Reading side-chain replacements in a minibinder for MsrB

The target is peptide methionine sulfoxide reductase MsrB from Synechococcus sp.

Target sequence: MDRTIDDPVEASENDWRSKLTPEQFRITREGGTERAFTGAYWNHKGDGMYRCICCGAELFRSDRKFDSGTGWPSFWEGVNPEAIRTIQDVSHGMVRTEIRCAKCDSHLGHVFQDSPTPTGLRYCVNSASLDFKDKT

Starting minibinder: DPNAALLKRYVDQGDANAILRFFKRQRRFWVRMARKAKRAGSKASRIDASRFEDKIAFIDDLIKALEKAIKTGKKPSLEFLTILYLAYLFQ

The predicted pose of the binder on its target:
């Protein structure tokens, strides 16, 4: 009888790798950033819910989406205060506030206080981190 | 962030050439960091290298767009320069 002990961290990463496209994995699990104007949602106007591509948690409502002109989907508010976790990011020569899915720790993008929105905020998000579900 | 603040000042001044010089300097920094990360060889350093490569590819898009705008001979609009700034911050 052949017995194998899996490394729990490596097994979890292999699970995500098998469920996600390579680009989705690179962005959500490795903190990459999609190229501007290449994602599914930068100009998407659908009415519904943007969910975490990894775990399906609700993250952003479509009626909080706005056009920032940058080539990435932007929102001025998360679905609720507990859905989005923030982390100070001082890596790679920049100081920013990273946003992650609070449920599964998926990298989403960054939030800035730099836009004329109802909250003053711009949640700038990778489309590859999102899975849109129509209202209907 | 001192780099973001400096870039914002150039944008508010409408100084497209200063913005272009800023982007080219940041590109050089990220090229060096990507090379350093690749030489280190660990999983963490490969992820760092991939992130720097994303920044290089993206800032090249910004540089091209700004060079095209400068080449027209017309002063680029504040709206256009503001979009480049907002995009720079995300990448």
């Amino acid at each position: 009888m052949d017995r194998t002990i899996d490394d729990p961290v490596e097994a979890s990463e292999n699970d995500w790798r098998s469920k996600l496209t390579p680009e989705q994995f690179r962005i959500t699990r490795e903190g990459g950033t999609e190229r501007a104007f290449t994602g599914a949602y930068w100009n998407h106007k659908g009415d519904g819910m943007y969910r975490c591509i990894c775990c399906g948690a609700e993250l952003f409502r479509s009626d909080r989406k706005f056009d920032s002109g940058t080539g990435w989907p932007s929102f001025w508010e998360g679905v609720n205060p507990e859905a989005i976790r923030t982390i100070q990011d001082v890596s790679h020569g920049m100081v920013r506030t990273e946003i992650r899915c609070a449920k599964c720790d998926s990298h989403l993008g960054h939030v800035f206080q730099d836009s004329p929105t109802p909250t003053g905020l711009r949640y700038c998000v990778n489309s590859a981190s999102l899975d849109f579900k129509d209202k209907t | 962030d001192p780099n973001a603040a400096l870039l914002k000042r150039y944008v508010d001044q409408g100084d497209a050439n200063a913005i272009l010089r800023f982007f080219k300097r940041q590109r050089r920094f990220w090229v060096r960091m990507a090379r350093k990360a690749k030489r280190a060889g660990s999983k963490a350093s490969r992820i760092d290298a991939s992130r720097f490569e994303d920044k290089i590819a993206f800032i090249d898009d910004l540089i091209k767009a700004l060079e095209k705008a400068i080449k027209t001979g017309k002063k680029p609009s504040l709206e256009f320069l503001t979009i480049l700034y907002l995009a720079y911050l995300f990448q």

All structures and outcomes described here are computed predictions, and none has been measured in an experiment.

1. What happens when the starting binder changes from K to N at position 55, in helix 3? The variant ranks higher and becomes the current lead. K55 rests against the target's H92 but also holds a positive charge near the target's R96. The neutral N55 only grazes H92, so the gain probably comes from relieving charge repulsion.

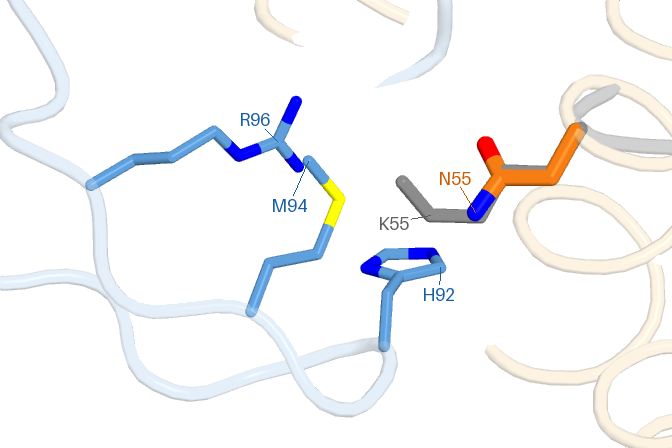
K to N at position 55, with the old side chain in gray, the new one in orange and target residues H92, M94 and R96 in blue. These views use one predicted model apiece and draw its polar contacts as dashes; the discussion ignores those that don't recur across predictions.

2. How does W to Q at position 30, in helix 2, fare? Predicted affinity decreases, so W30 stays. The tryptophan donates a hydrogen bond to the backbone of target H92, a residue that glutamine scarcely reaches. Binder D54 and Q91 also lose hydrogen bonds, and new contacts from N55 and L89 apparently do not compensate. The rigid indole ring may position its donor better than a flexible amide can.

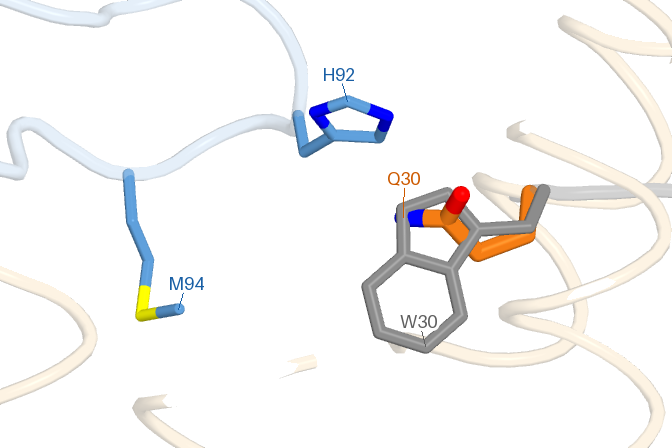
W to Q at position 30, beside target H92 and M94.

3. What does Q to M at position 26, also in helix 2, do? This replacement is predicted to be beneficial and is carried forward. Q26 has no lasting contact with the target, while M26 just brushes the target's H92. A nonpolar side chain may suit this edge of the interface, but so faint a contact does not explain the result.

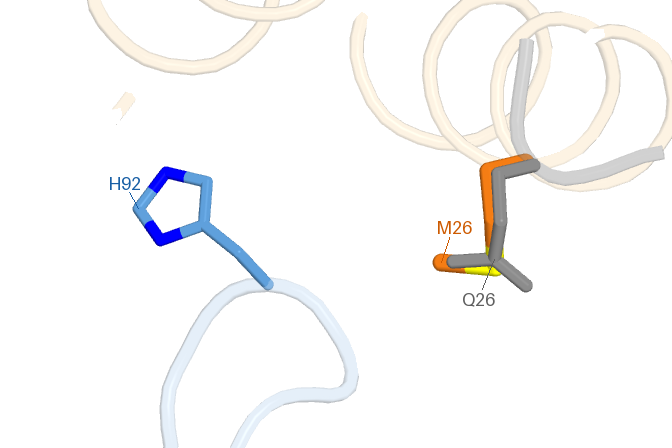
Q to M at position 26, shown with target H92.

4. What follows from F to Q at position 90, in helix 4? The modelled interaction gets weaker, and the current lead is unchanged. F90 sits in a pocket formed by target T33, W72, G109, F112, C124 and V125. Of these, glutamine stays nestled against only W72 and C124, while adding hydrogen bonds to target H110 and the C124 backbone. Those bonds may not repay the cost of taking the amide out of water.

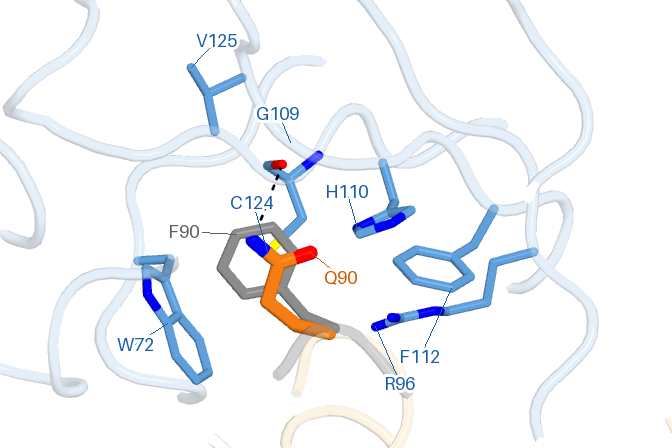
F to Q at position 90, among target residues including W72, H110, F112 and C124.

5. Where does L to Q at position 86, in helix 4, leave the design? It probably ranks lower, so L86 is retained. Both residues lie against target R122 and hydrogen-bond to it through their own backbone. Glutamine also touches target D114 and bonds to its backbone. With nothing visibly lost, the contacts do not account for the likely decline.

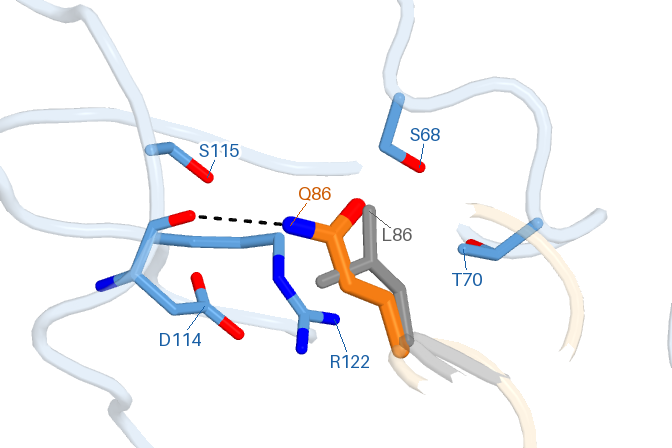
L to Q at position 86, with target T70, D114 and R122 among the residues drawn.

6. What is the effect of F to K at position 90? Predicted affinity decreases sharply, and the variant is set aside. Lysine keeps contact with target W72 and C124 and finds a hydrogen bond to N126, but gives up T33, G109, F112 and V125. Since it fares worse than glutamine, its charge is a likely cause: it enters a partly nonpolar pocket near the target's positive R96 and R122.

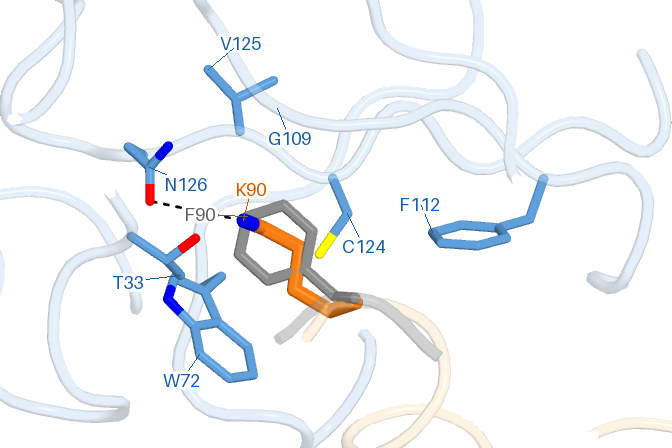
F to K at position 90, surrounded by target residues including W72, F112, C124 and N126.

7. How does the design respond to F to L at position 52, in helix 3? The modelled interaction gets stronger, making this variant the current lead. Leucine leans on target H92 just as phenylalanine does, and the differences lie nearby. Binder M33 now touches H92, D48 hydrogen-bonds to it, and R51 bonds to the backbone of target E30, although N55 loses its contact with H92. The smaller side chain may let its neighbors settle around the histidine.

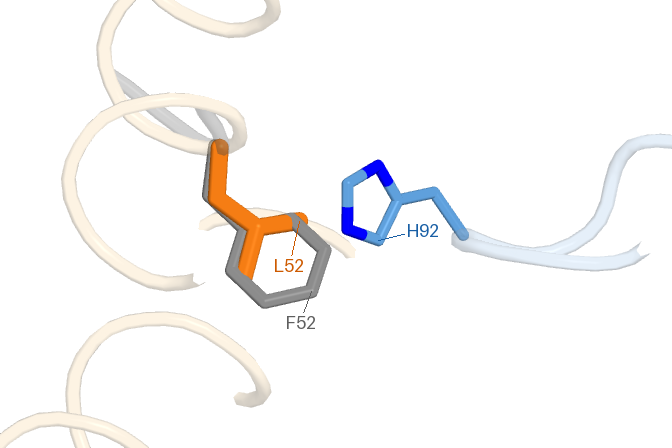
F to L at position 52, next to target H92.

8. What about D to R at position 54, in helix 3? The variant ranks far lower, so D54 remains. Aspartate forms a salt bridge with target R26 and a hydrogen bond to the backbone of target T33. Arginine loses both and sets its own positive charge beside R26, while binder I47 and R51 lose their contacts with target E30. Turning attraction into repulsion plausibly unsettles this stretch of the helix.

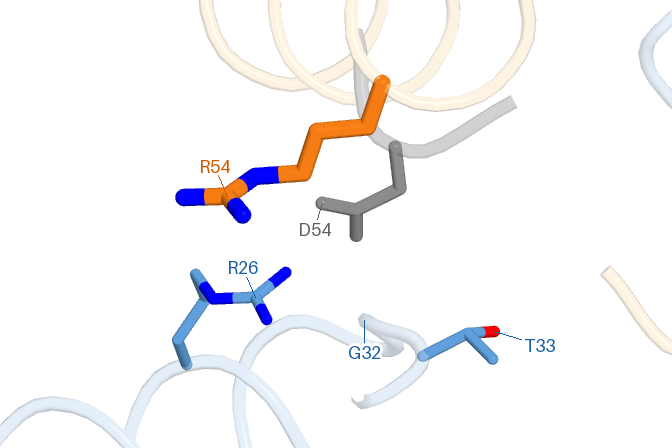
D to R at position 54, with target R26, G32 and T33.

9. What comes of F to A at position 90? Predicted affinity increases slightly, and A90 joins the current lead. Alanine still touches target W72, F112 and C124, though the other pocket contacts and this position's backbone hydrogen bond to target R96 disappear. Binder Q91 gains a backbone hydrogen bond to target T33. The pocket apparently need not be filled, which suggests that glutamine and lysine suffer from their long polar side chains more than from the missing ring.

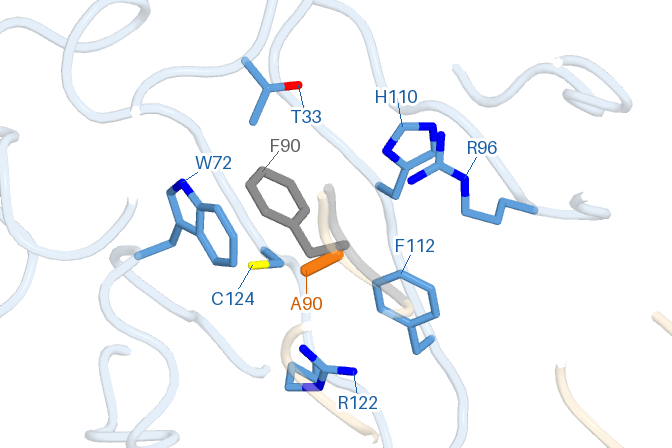
F to A at position 90, with target residues including T33, W72, F112 and C124.

10. How does D to Q at position 54 compare with the current lead? It is predicted to be deleterious and is not kept. Glutamine preserves the bond to the backbone of target T33, but its link to target R26 is a hydrogen bond in place of a salt bridge. Binder M33 also loses touch with target H92. A neutral residue costs less here than a positive one, pointing to negative charge as the useful property.

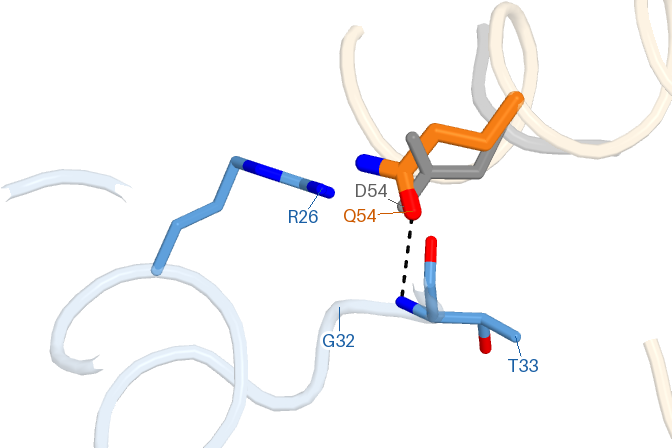
D to Q at position 54, alongside target R26, G32 and T33.

11. What does F to N at position 58, in helix 3, bring? The variant ranks slightly higher and takes over as the current lead. F58 lies against target A36 and W72. Asparagine keeps the W72 contact, adds target R35 and hydrogen-bonds to the backbone of target E34 and A36. Elsewhere, binder N55 gains a hydrogen bond to target H92. A short amide seems well matched to the exposed backbone of this target loop.

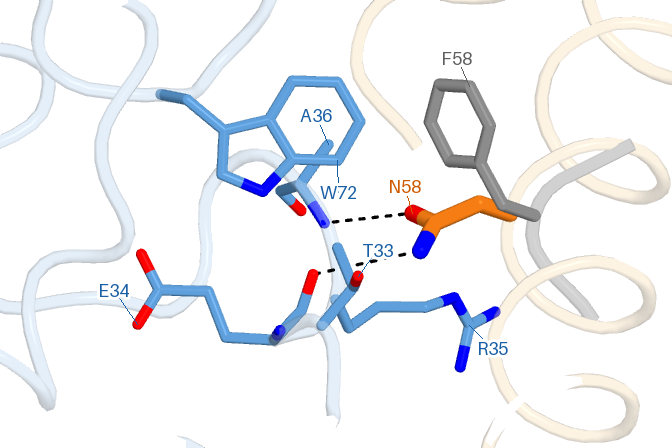
F to N at position 58, beside target T33, E34, R35, A36 and W72.

12. What is the result of Y to V at position 88, in helix 4? It is predicted to be neutral, and the current lead keeps Y88. Tyrosine rests on target M94, which valine hardly reaches. Binder M26 and W30 come into contact with M94 instead, perhaps offsetting both this loss and that of the hydrogen bond from binder D1 to target V95.

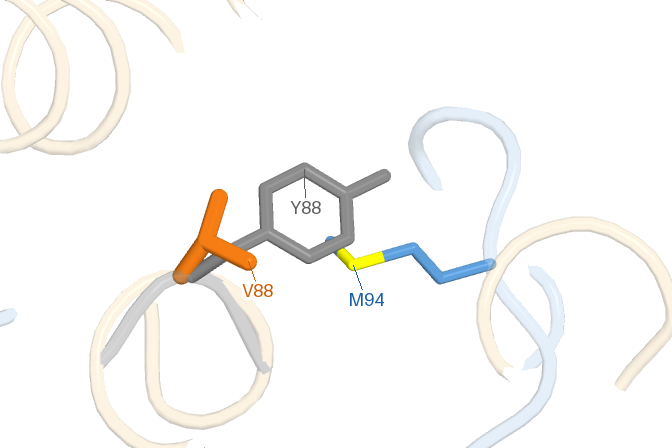
Y to V at position 88, shown with target M94.

13. How does Q to I at position 91, the binder's C-terminal residue, turn out? Predicted affinity is about the same, so Q91 stays. Isoleucine loses glutamine's contact with target W72 but keeps the hydrogen bond to target R96. That bond uses the binder's backbone, which may be why the side chain matters little.

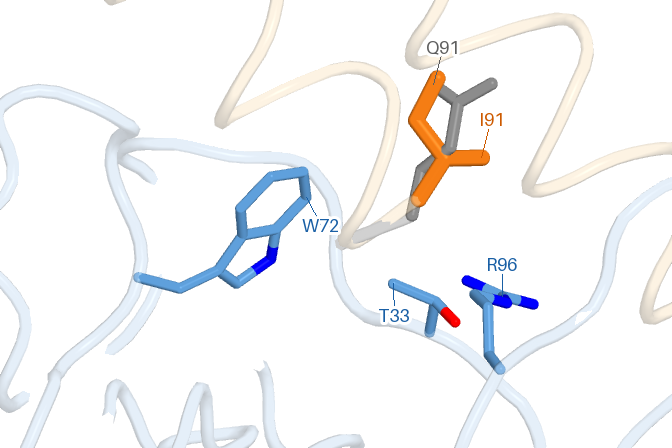
Q to I at position 91, with target T33, W72 and R96.

14. What happens with A to D at position 90? The variant ranks about level with the current lead, which retains A90. Aspartate keeps the contacts with target W72 and C124, loses F112, and gains a hydrogen bond to target T70 and a salt bridge with R122. Meanwhile, binder L86 loses its backbone bond to R122. The new polar partners may balance these losses and the cost of burying a charge, so the pocket does not appear to reject every polar residue.

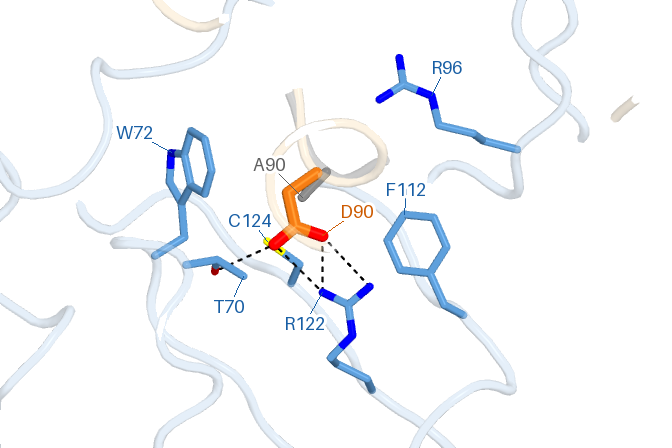
A to D at position 90, among target residues including T70, W72, F112 and R122.

15. Where does D to E at position 54 land? The modelled interaction is essentially unchanged, and D54 is kept. Glutamate preserves the salt bridge with target R26 and the hydrogen bond to the T33 backbone, while its longer chain lies against target R26 and G32. Taken with the arginine and glutamine variants, this suggests that charge matters more here than exact length.

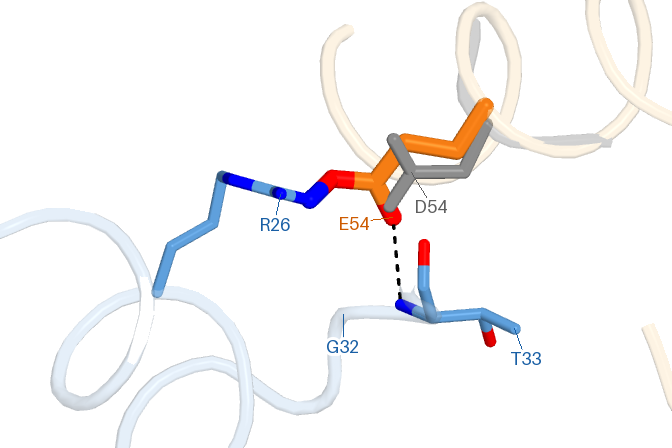
D to E at position 54, near target R26, G32 and T33.

16. What does R to N at position 51, in helix 3, do to the ranking? The replacement is expected neither to help nor to hurt, so R51 remains. Both residues hydrogen-bond to the backbone of target E30, though asparagine loses the contact with target G31. At target H92, binder W30 gains a contact as F29 loses one. A hydrogen-bond donor seems sufficient at position 51, with or without a positive charge.

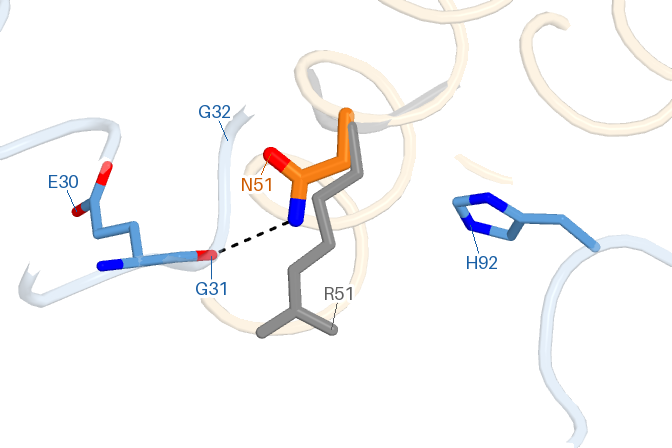
R to N at position 51, with target E30, G31, G32 and H92.

The best design overall is variant 11, which ranks far higher than the start and has a confidently predicted interface. It carries Q to M at position 26, F to L at 52, K to N at 55, F to N at 58 and F to A at 90.

Final sequence: DPNAALLKRYVDQGDANAILRFFKRMRRFWVRMARKAKRAGSKASRIDASRLEDNIANIDDLIKALEKAIKTGKKPSLEFLTILYLAYLAQ

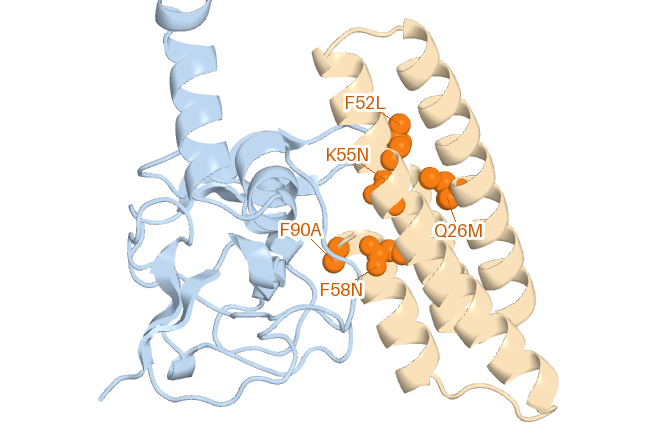
The whole final complex, with the target in pale blue, the binder in pale orange and the side chains that differ from the start as orange spheres.

What, then, does this target want from a binder? Along helix 3, the predictions favor an acid, D or E, at position 54 to pair with target R26. A short amide at 58 is slightly preferred to phenylalanine against the backbone of target E34 and A36, and either R or N serves as the donor at 51. Binder D61 and K43 form further modelled salt bridges with target R35 and E13, respectively, although no variant tests them.

Around target H92, the predictions favor tryptophan at binder position 30, leucine at 52 and a neutral asparagine at 55, along with methionine at 26 for less clear reasons. At the binder's C-terminal end, the backbones of L86, L89 and Q91 bond to the target's R122 or R96. Leucine is probably preferable to glutamine at 86, while 88 and 91 tolerate the replacements tried. Position 90, facing target W72 and C124, does best with a short side chain, alanine or aspartate, with phenylalanine close behind.

The predictions argue most strongly against a positive charge at 54 or 90. They also disfavor lysine at 55 and glutamine at 30, 54 or 90, even where the glutamine makes hydrogen bonds of its own.